# Reshaping a minibinder against adenylyl-sulfate kinase

Our starting design is a 64-residue minibinder that lays two helices against adenylyl-sulfate kinase from Streptomyces.

Starting binder: MEEISKEAKEQMKAITKIVYRILLKSIGDEEELKKEMEEFRKYLLELFKEEEEERKKREKRKRR

Target: MPVPARPGATVWLTGLPGAGTSGIAAELAARIRAEGHRAEVLDGDEIDAGLPAGPGSSRADRDARVRRVGMVAEVLARNGVIVLVPDRAPGRDARDGVRLRHDLARVPYLEVHVAAPVAARAAREAGGLPTRRAAGAPAGAAGVTGVAGDPYEPPDCPDLRLETHRRTPAESADAVHALLTERGLL

This is the structural model for those sequences.
């Protein structure tokens, strides 16, 4: 007796640098797989593996990467995979474009805003000049809102907002798992 | 016409391989897999062409 395939979905975990999105995605993927579902983490490093990165960190460069990752996520999710995307994706327009594309394809899309206070992010990266990043990045007067010249634009209406400064990655993953269950996607 | 850089072609190939490996596990029908991969490659090429055009416009403005 064939069991109807459960549809996939894309879960985009957006947040400021150091918010912990990759850790949350890893914990959630492990749990979903343990429950017998297909899960994949689309980490920017994996997409960039063996590829020349685009120049710099301009808004255009980051928007292009967001669109690429979104297309990969869409095709995987359309085929029954729960796709977890831990990507800062600072530009709201690029994120909204990915959502629109998913909506047009009738592929479920969930946006999770991973919010962590600046102090908690700095503590997580302790051991030096945690707010400076690489020596070259903050020289352009980058603010708390993002990379220099490309401020972070938080989502207006995320499907879930997580405050992660008081949670382990596993606890944050539980919250996203509950959202997926509530929406009938698990 | 040379609208797609060598680096972009390499990126497209790498991304396509990732998608293929994952979809091979998900799609048992060889015809369905082929169709999904053809559609994906087509959309990916269109995206990369748009990105190259935008990057060239940005570079021209910086020079002028």
């Amino acid at each position: 007796m064939p069991v109807p395939a459960r549809p996939g979905a894309t879960v985009w975990l957006t947040g400021l640098p150091g918010a912990g999105t990759s850790g949350i995605a890893a914990e959630l993927a492990a749990r979903i797989r343990a429950e017998g579902h297909r899960a994949e983490v689309l980490d920017g490093d994996e997409i960039d593996a063996g590829l020349p990165a685009g120049p710099g960190s301009s808004r255009a460069d980051r928007d292009a990467r967001v669109r690429r990752v979104g297309m990969v996520a869409e095709v995987l999710a359309r085929n029954g995979v729960i796709v977890l995307v831990p990507d800062r994706a600072p530009g709201r327009d690029a994120r909204d474009g990915v959502r629109l594309r998913h909506d047009l394809a009738r592929v479920p899309y969930l946006e999770v805003h991973v919010a962590a206070p600046v102090a908690a992010r700095a503590a997580r990266e302790a051991g030096g000049l945690p707010t400076r990043r690489a020596a070259g990045a903050p020289a352009g007067a980058a603010g708390v809102t993002g990379v220099a010249g490309d401020p972070y634009e938080p989502p207006d209406c995320p499907d879930l907002r997580l405050e992660t400064h008081r949670r382990t990655p596993a606890e944050s993953a539980d919250a996203v798992h509950a959202l997926l269950t509530e929406r009938g996607l698990l | 016409m040379e609208e797609i850089s060598k680096e972009a072609k390499e990126q497209m190939k790498a991304i396509t391989k990732i998608v293929y490996r994952i979809l091979l596990k998900s799609i048992g029908d060889e015809e369905e897999l082929k169709k999904e991969m053809e559609e994906f490659r087509k959309y990916l090429l269109e995206l990369f062409k748009e990105e190259e055009e935008e990057r060239k416009k940005r570079e021209k403005r910086k020079r002028r």

The binder's first helix runs from target P52 across V72 and L76 to R38. Its second helix returns past target R78, V75, M71 and R68 toward A60.

Every structure and effect on binding here comes from computation, with nothing measured at the bench. In each trial, a script makes paired replacements in the incumbent, the best design so far. Replaced residues always belong to the binder.

## Trial 1: E51D and R58H

On the second helix, E51 touches target A64 and forms a salt bridge with target R68, while R58 meets target A60 and D61. True or false: these replacements boost affinity.

Prediction: False; affinity stays about level, and the incumbent remains.

Binder D51 pairs with target R67 instead, and H58 makes no lasting contact. Gains elsewhere, including binder I15 against target R68, may offset the losses.

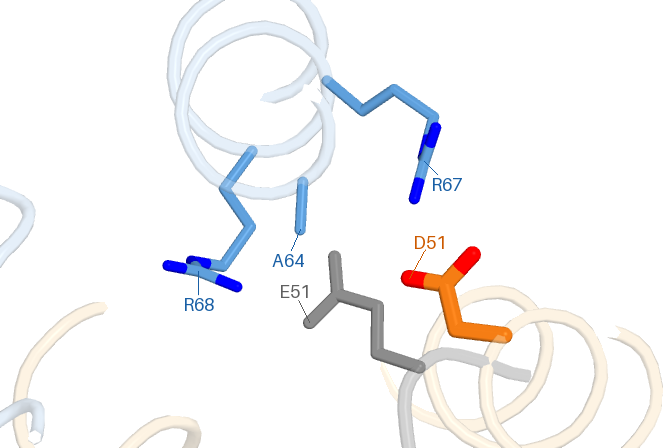
E51D beside target A64, R67 and R68, with the old side chain gray, the new one orange and target residues blue. Throughout, dashed lines are the polar contacts of just the one model drawn; a bond that most other predictions lack is treated as absent in the text.

## Trial 2: E7K and L23Q

On the first helix, E7 rests against target P52, and L23 against target L76 and N79. How would you describe the impact on binding?

Prediction: Strongly negative, most likely. Neither replacement is kept.

No reliable pose emerges, so contacts cannot explain the drop. Putting polar glutamine beside a target leucine is one plausible cost, though the charge reversal could also matter.

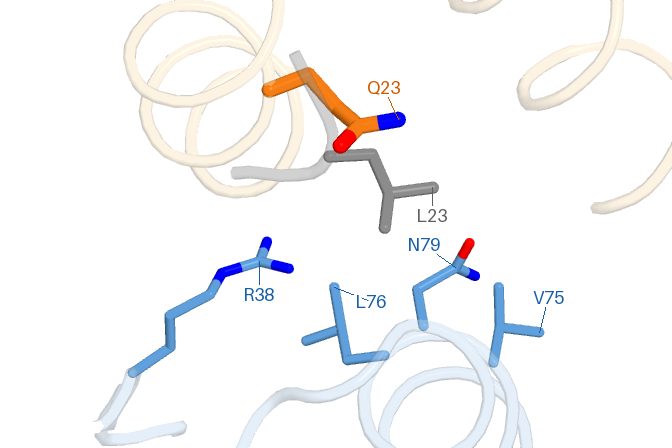
L23Q with target R38, V75, L76 and N79.

## Trial 3: I27A and E36M

Loop residue I27 touches target N79, and second-helix E36 forms a salt bridge with target R78. Do these replacements undermine what the incumbent does well?

Prediction: Yes, they undermine it, and both are dropped.

The binder shifts: A27 only grazes target R38, and M36 lies against target L76 and N79. Losing the loop's bulk together with the salt bridge may unsettle this end.

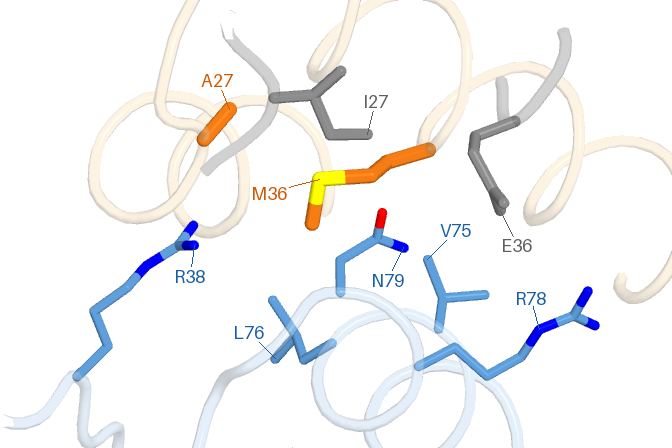
I27A and E36M among target R38, L76, R78 and N79.

## Trial 4: I18Y and S26V

On the first helix, I18 scarcely reaches target E46, while S26 hydrogen-bonds to target R38. What is your verdict for binding: help, hindrance or neither?

Prediction: A help. Both enter the incumbent.

Binder Y18 settles against target L42, I47 and V72, and V26 leans on target R38 without the hydrogen bond. The ring probably covers nonpolar surface that isoleucine misses, although valine may contribute too.

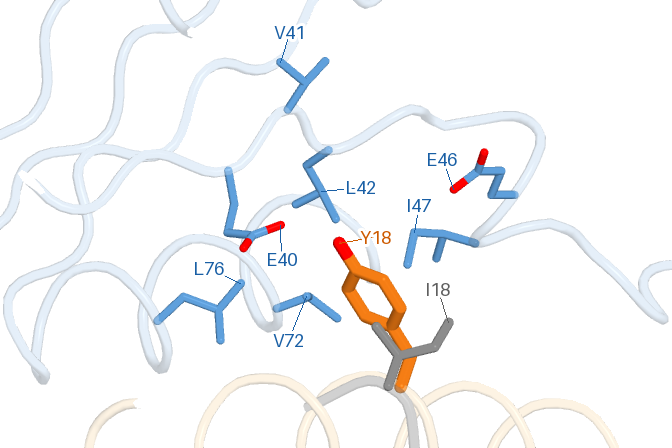
I18Y with target L42, E46, I47 and V72.

## Trial 5: Q11I and L23Y

First-helix Q11 touches target G50, and L23 still meets target L76 and N79. Suppose we swap in this pair. Is that an upgrade for binding?

Prediction: No, a large downgrade. The incumbent stands.

Binder I11 reaches target L51 and R68, while Y23 stays against target L76 and hydrogen-bonds to N79. However, binder V19, E36 and L47 lose their links to target V75, R78 and R67, respectively. Perhaps the bulky tyrosine disturbs the wider fit.

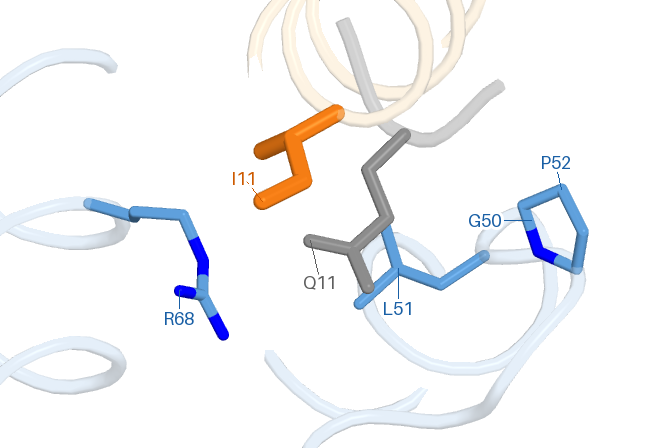
Q11I beside target G50, L51, P52 and R68.

## Trial 6: Y18D and R58M

Y18 covers target L42, I47 and V72, whereas R58 now just brushes target A60. Is binding better after these replacements, or not?

Prediction: It is worse, so we keep neither.

Neither D18 nor M58 holds a stable contact, and binder V19 leaves target V75. The likelier cost is trading a ring for a short, charged side chain beside a hydrophobic patch.

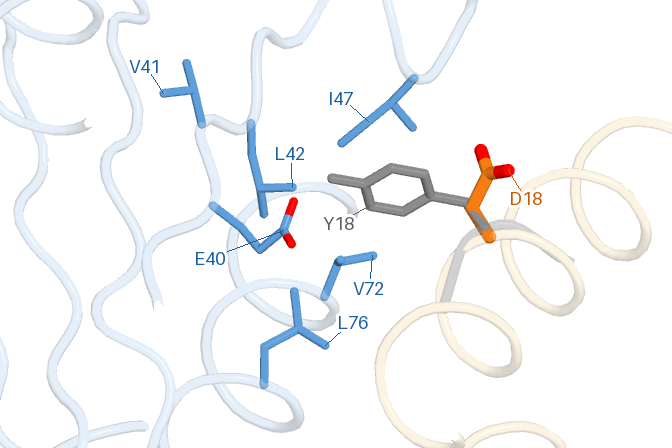
Y18D with target E40, L42, I47 and V72.

## Trial 7: Q11L and Y43E

Q11 sits against target G50, and second-helix Y43 against target M71. True or false: this pair raises affinity.

Prediction: True, affinity goes up. This becomes the incumbent.

Binder L11 contacts target P52 and R68. Binder E43 still touches target M71 and forms a salt bridge with R101, despite the target's like-charged E74 nearby. Added nonpolar contact, charge pairing or both could account for the gain.

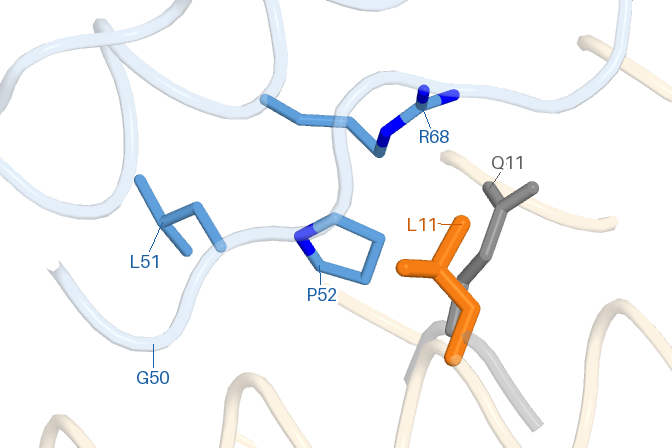
Q11L beside target G50, L51, P52 and R68.

## Trial 8: E36D and L44V

On the second helix, E36 pairs with target R78 and L44 touches target M71. What impact on binding do you expect?

Prediction: Negative, most likely. Both are discarded.

Binder D36 hardly reaches target R78 or N79, and V44 only skims target M71. Each replacement preserves chemical character but shortens the side chain, suggesting that reach matters at one or both sites.

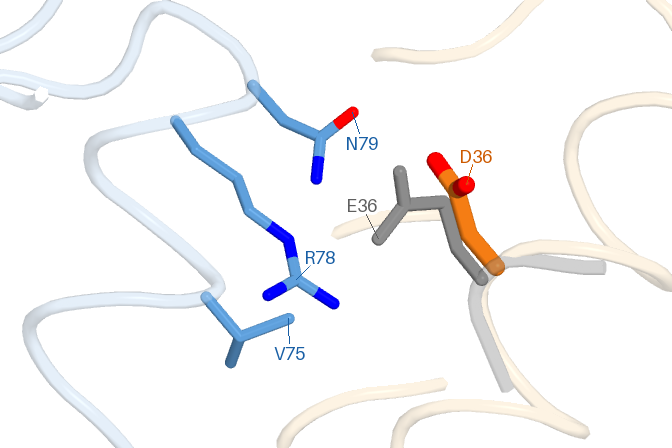
E36D with target V75, R78 and N79.

## Trial 9: A14V and E36Q

First-helix A14 lightly brushes target G50 and P52, while E36 has its salt bridge to target R78. Does this pair undermine the incumbent's binding?

Prediction: No, it keeps pace, though the incumbent stays.

Binder V14 grazes target A49, and Q36 hydrogen-bonds to target R78 and N79. A neutral side chain of glutamate's length can apparently stand in for it.

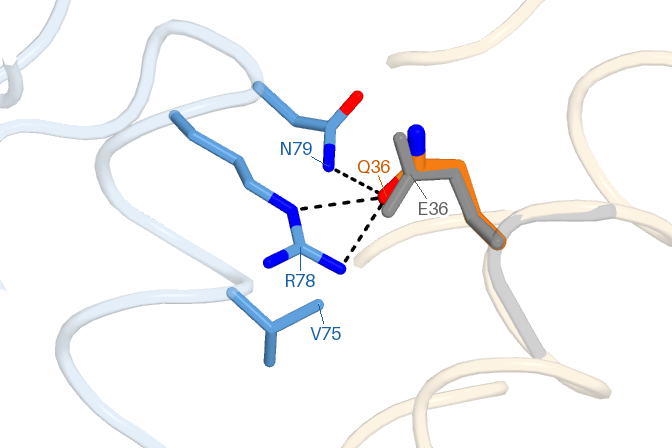
E36Q with target V75, R78 and N79.

## Trial 10: L23I and E43S

L23 lies against target L76 and N79; E43 touches target M71 and pairs with R101. Would you call these replacements a help to binding, a hindrance or neither?

Prediction: A hindrance. Neither carries forward.

Binder I23 keeps only faint contact with leucine's partners, and S43 retains target M71 without the salt bridge. Isoleucine's branching near the backbone may fit poorly, though serine could share the blame.

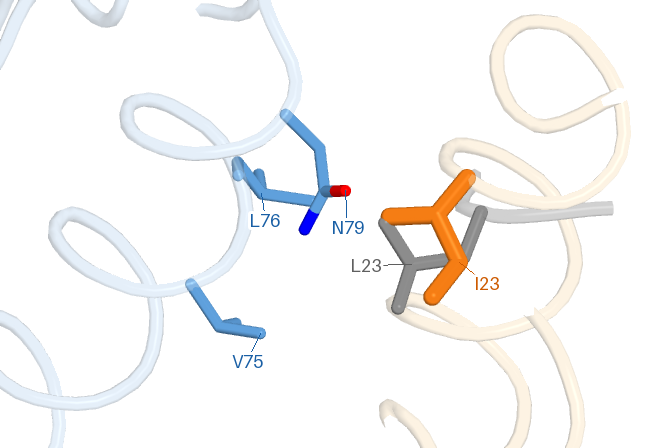
L23I beside target V75, L76 and N79.

## Trial 11: E7H and E43Q

E7 currently has no consistent partner, and E43 sits by target M71, E74 and R101. Suppose we replace both acids. Is binding upgraded?

Prediction: No, more of a wash. The incumbent remains.

Binder H7 just reaches target P52, and Q43 keeps target M71. The salt bridge to target R101 seems dispensable, perhaps because removing the charge also relieves repulsion from target E74.

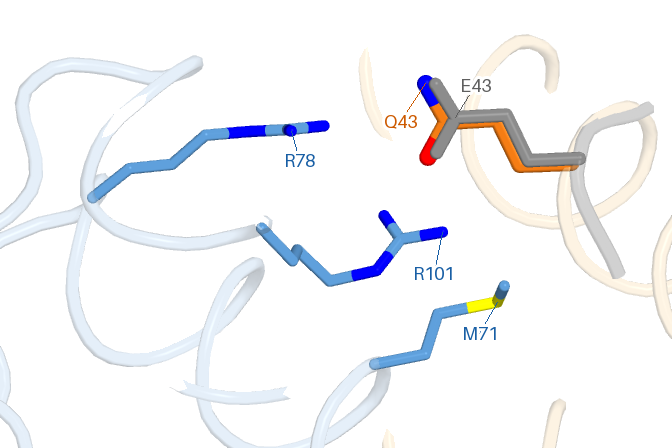
E43Q with target M71, R78 and R101.

## Trial 12: F40P and L47M

On the second helix, F40 covers target M71, V72 and V75, and L47 meets target R67, R68 and M71. Is binding better afterward, or not?

Prediction: Not better; roughly unchanged. We keep the incumbent.

Binder P40 retains only target V75, while M47 touches target R68 and M71. Binder I15 and L44 gain contacts as L11, Y18 and V19 lose some. Proline usually disrupts helices, and these contacts do not readily explain the tolerance.

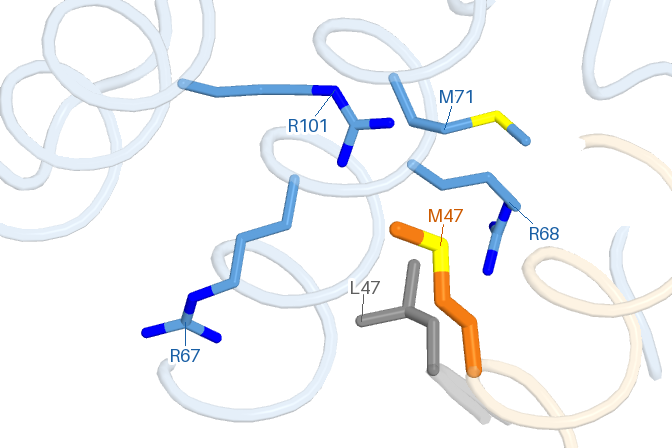
L47M among target R67, R68, M71 and R101.

## Trial 13: I15Q and F40Y

First-helix I15 touches target L51, and F40 spans target M71, V72 and V75. True or false: these replacements strengthen binding.

Prediction: False; affinity goes down, and both are dropped.

Binder Y40 keeps the same partners, but Q15 merely skims target L51, R68 and V72. Lost hydrophobic contact at position 15 is a plausible cause, although burying tyrosine's hydroxyl could also cost something.

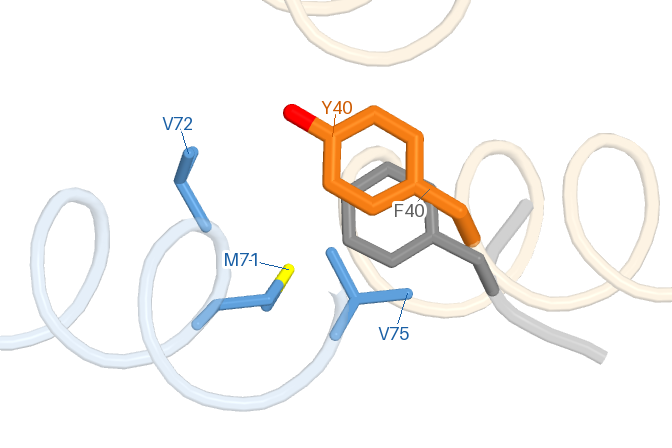
F40Y with target M71, V72 and V75.

## Trial 14: F48E and E51I

Second-helix F48 rests on target R68, while E51 pairs with that same arginine and touches target A64. How would you describe the effect on binding?

Prediction: Positive, most likely. Both join the incumbent.

Binder E48 lies along target R68 and takes over the salt bridge, while I51 contacts target A64. Binder I15 also reaches target R68, though binder E43 loses target R101. The replacements may cooperate, preserving charge pairing while giving the alanine a nonpolar neighbor.

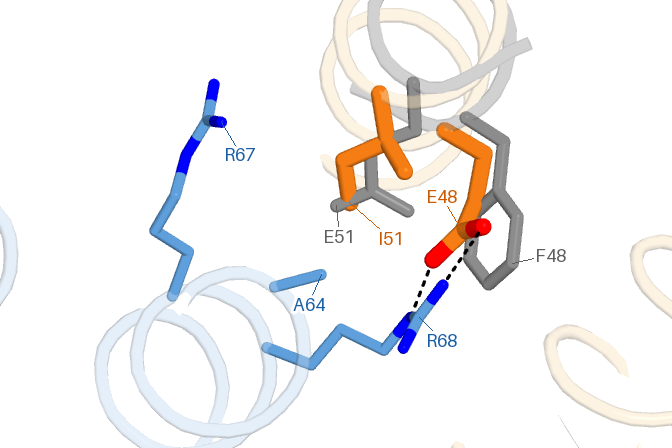
F48E and E51I beside target A64, R67 and R68.

## Trial 15: Y18F and E36M

Y18 now hydrogen-bonds to target E40 and touches target L42 and V72. E36 meets target V75, pairs with R78 and hydrogen-bonds to N79. Do these replacements undermine the incumbent's binding?

Prediction: No, they keep pace, but are not adopted.

Binder F18 contacts target L42, G50, L51 and V72, and M36 lies along target V75, R78 and N79. Nonpolar contact may compensate for the missing polar bonds.

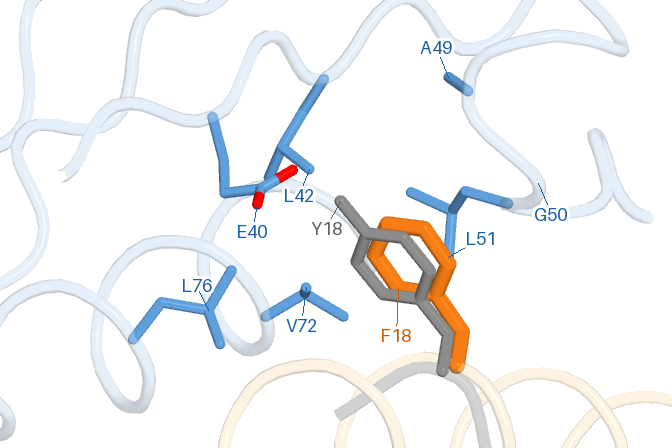
Y18F with target E40, L42, G50, L51 and V72.

## What this target wants from a binder

The best design comes from trial 14 and carries Q11L, I18Y, S26V, Y43E, F48E and E51I. It is predicted to bind far better than the start, with a confidently modelled interface.

Final binder: MEEISKEAKELMKAITKYVYRILLKVIGDEEELKKEMEEFRKELLELEKEIEEERKKREKRKRR

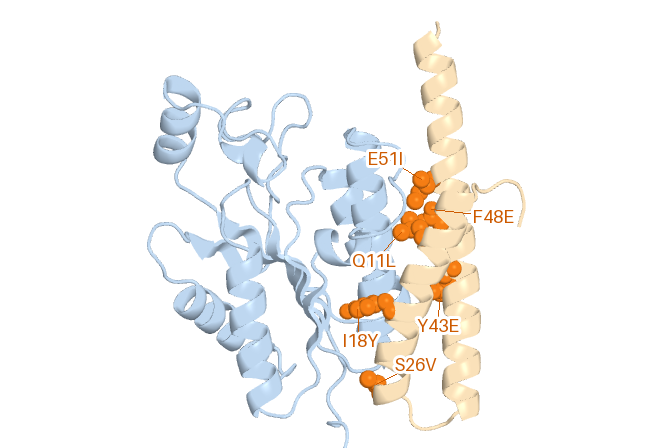
The final complex, with the target pale blue, the binder pale orange and side chains that differ from the start as orange spheres.

Because replacements come in pairs, preferences at single positions are inferences. On the binder's first helix, the predictions favor leucine at 11, a hydrophobic residue at 15 and an aromatic ring at 18, facing target L42 and V72. Binder V19, I22, L23, V26 and I27 continue this nonpolar face toward target L76, N79 and R38.

On the second helix, binder F40, L44 and L47 surround target M71, with some tolerance at 40 and 47. The predictions favor a long side chain at 36, not necessarily charged, and glutamate or glutamine at 43. They also favor an acid at 48 for target R68, together with a nonpolar residue at 51 for target A64.

The predictions argue against aspartate at binder position 18, glutamine at 15, and shorter side chains at 27, 36 and 44. They especially favor keeping leucine at 23, since every pair that makes it polar, aromatic or differently branched fares worse.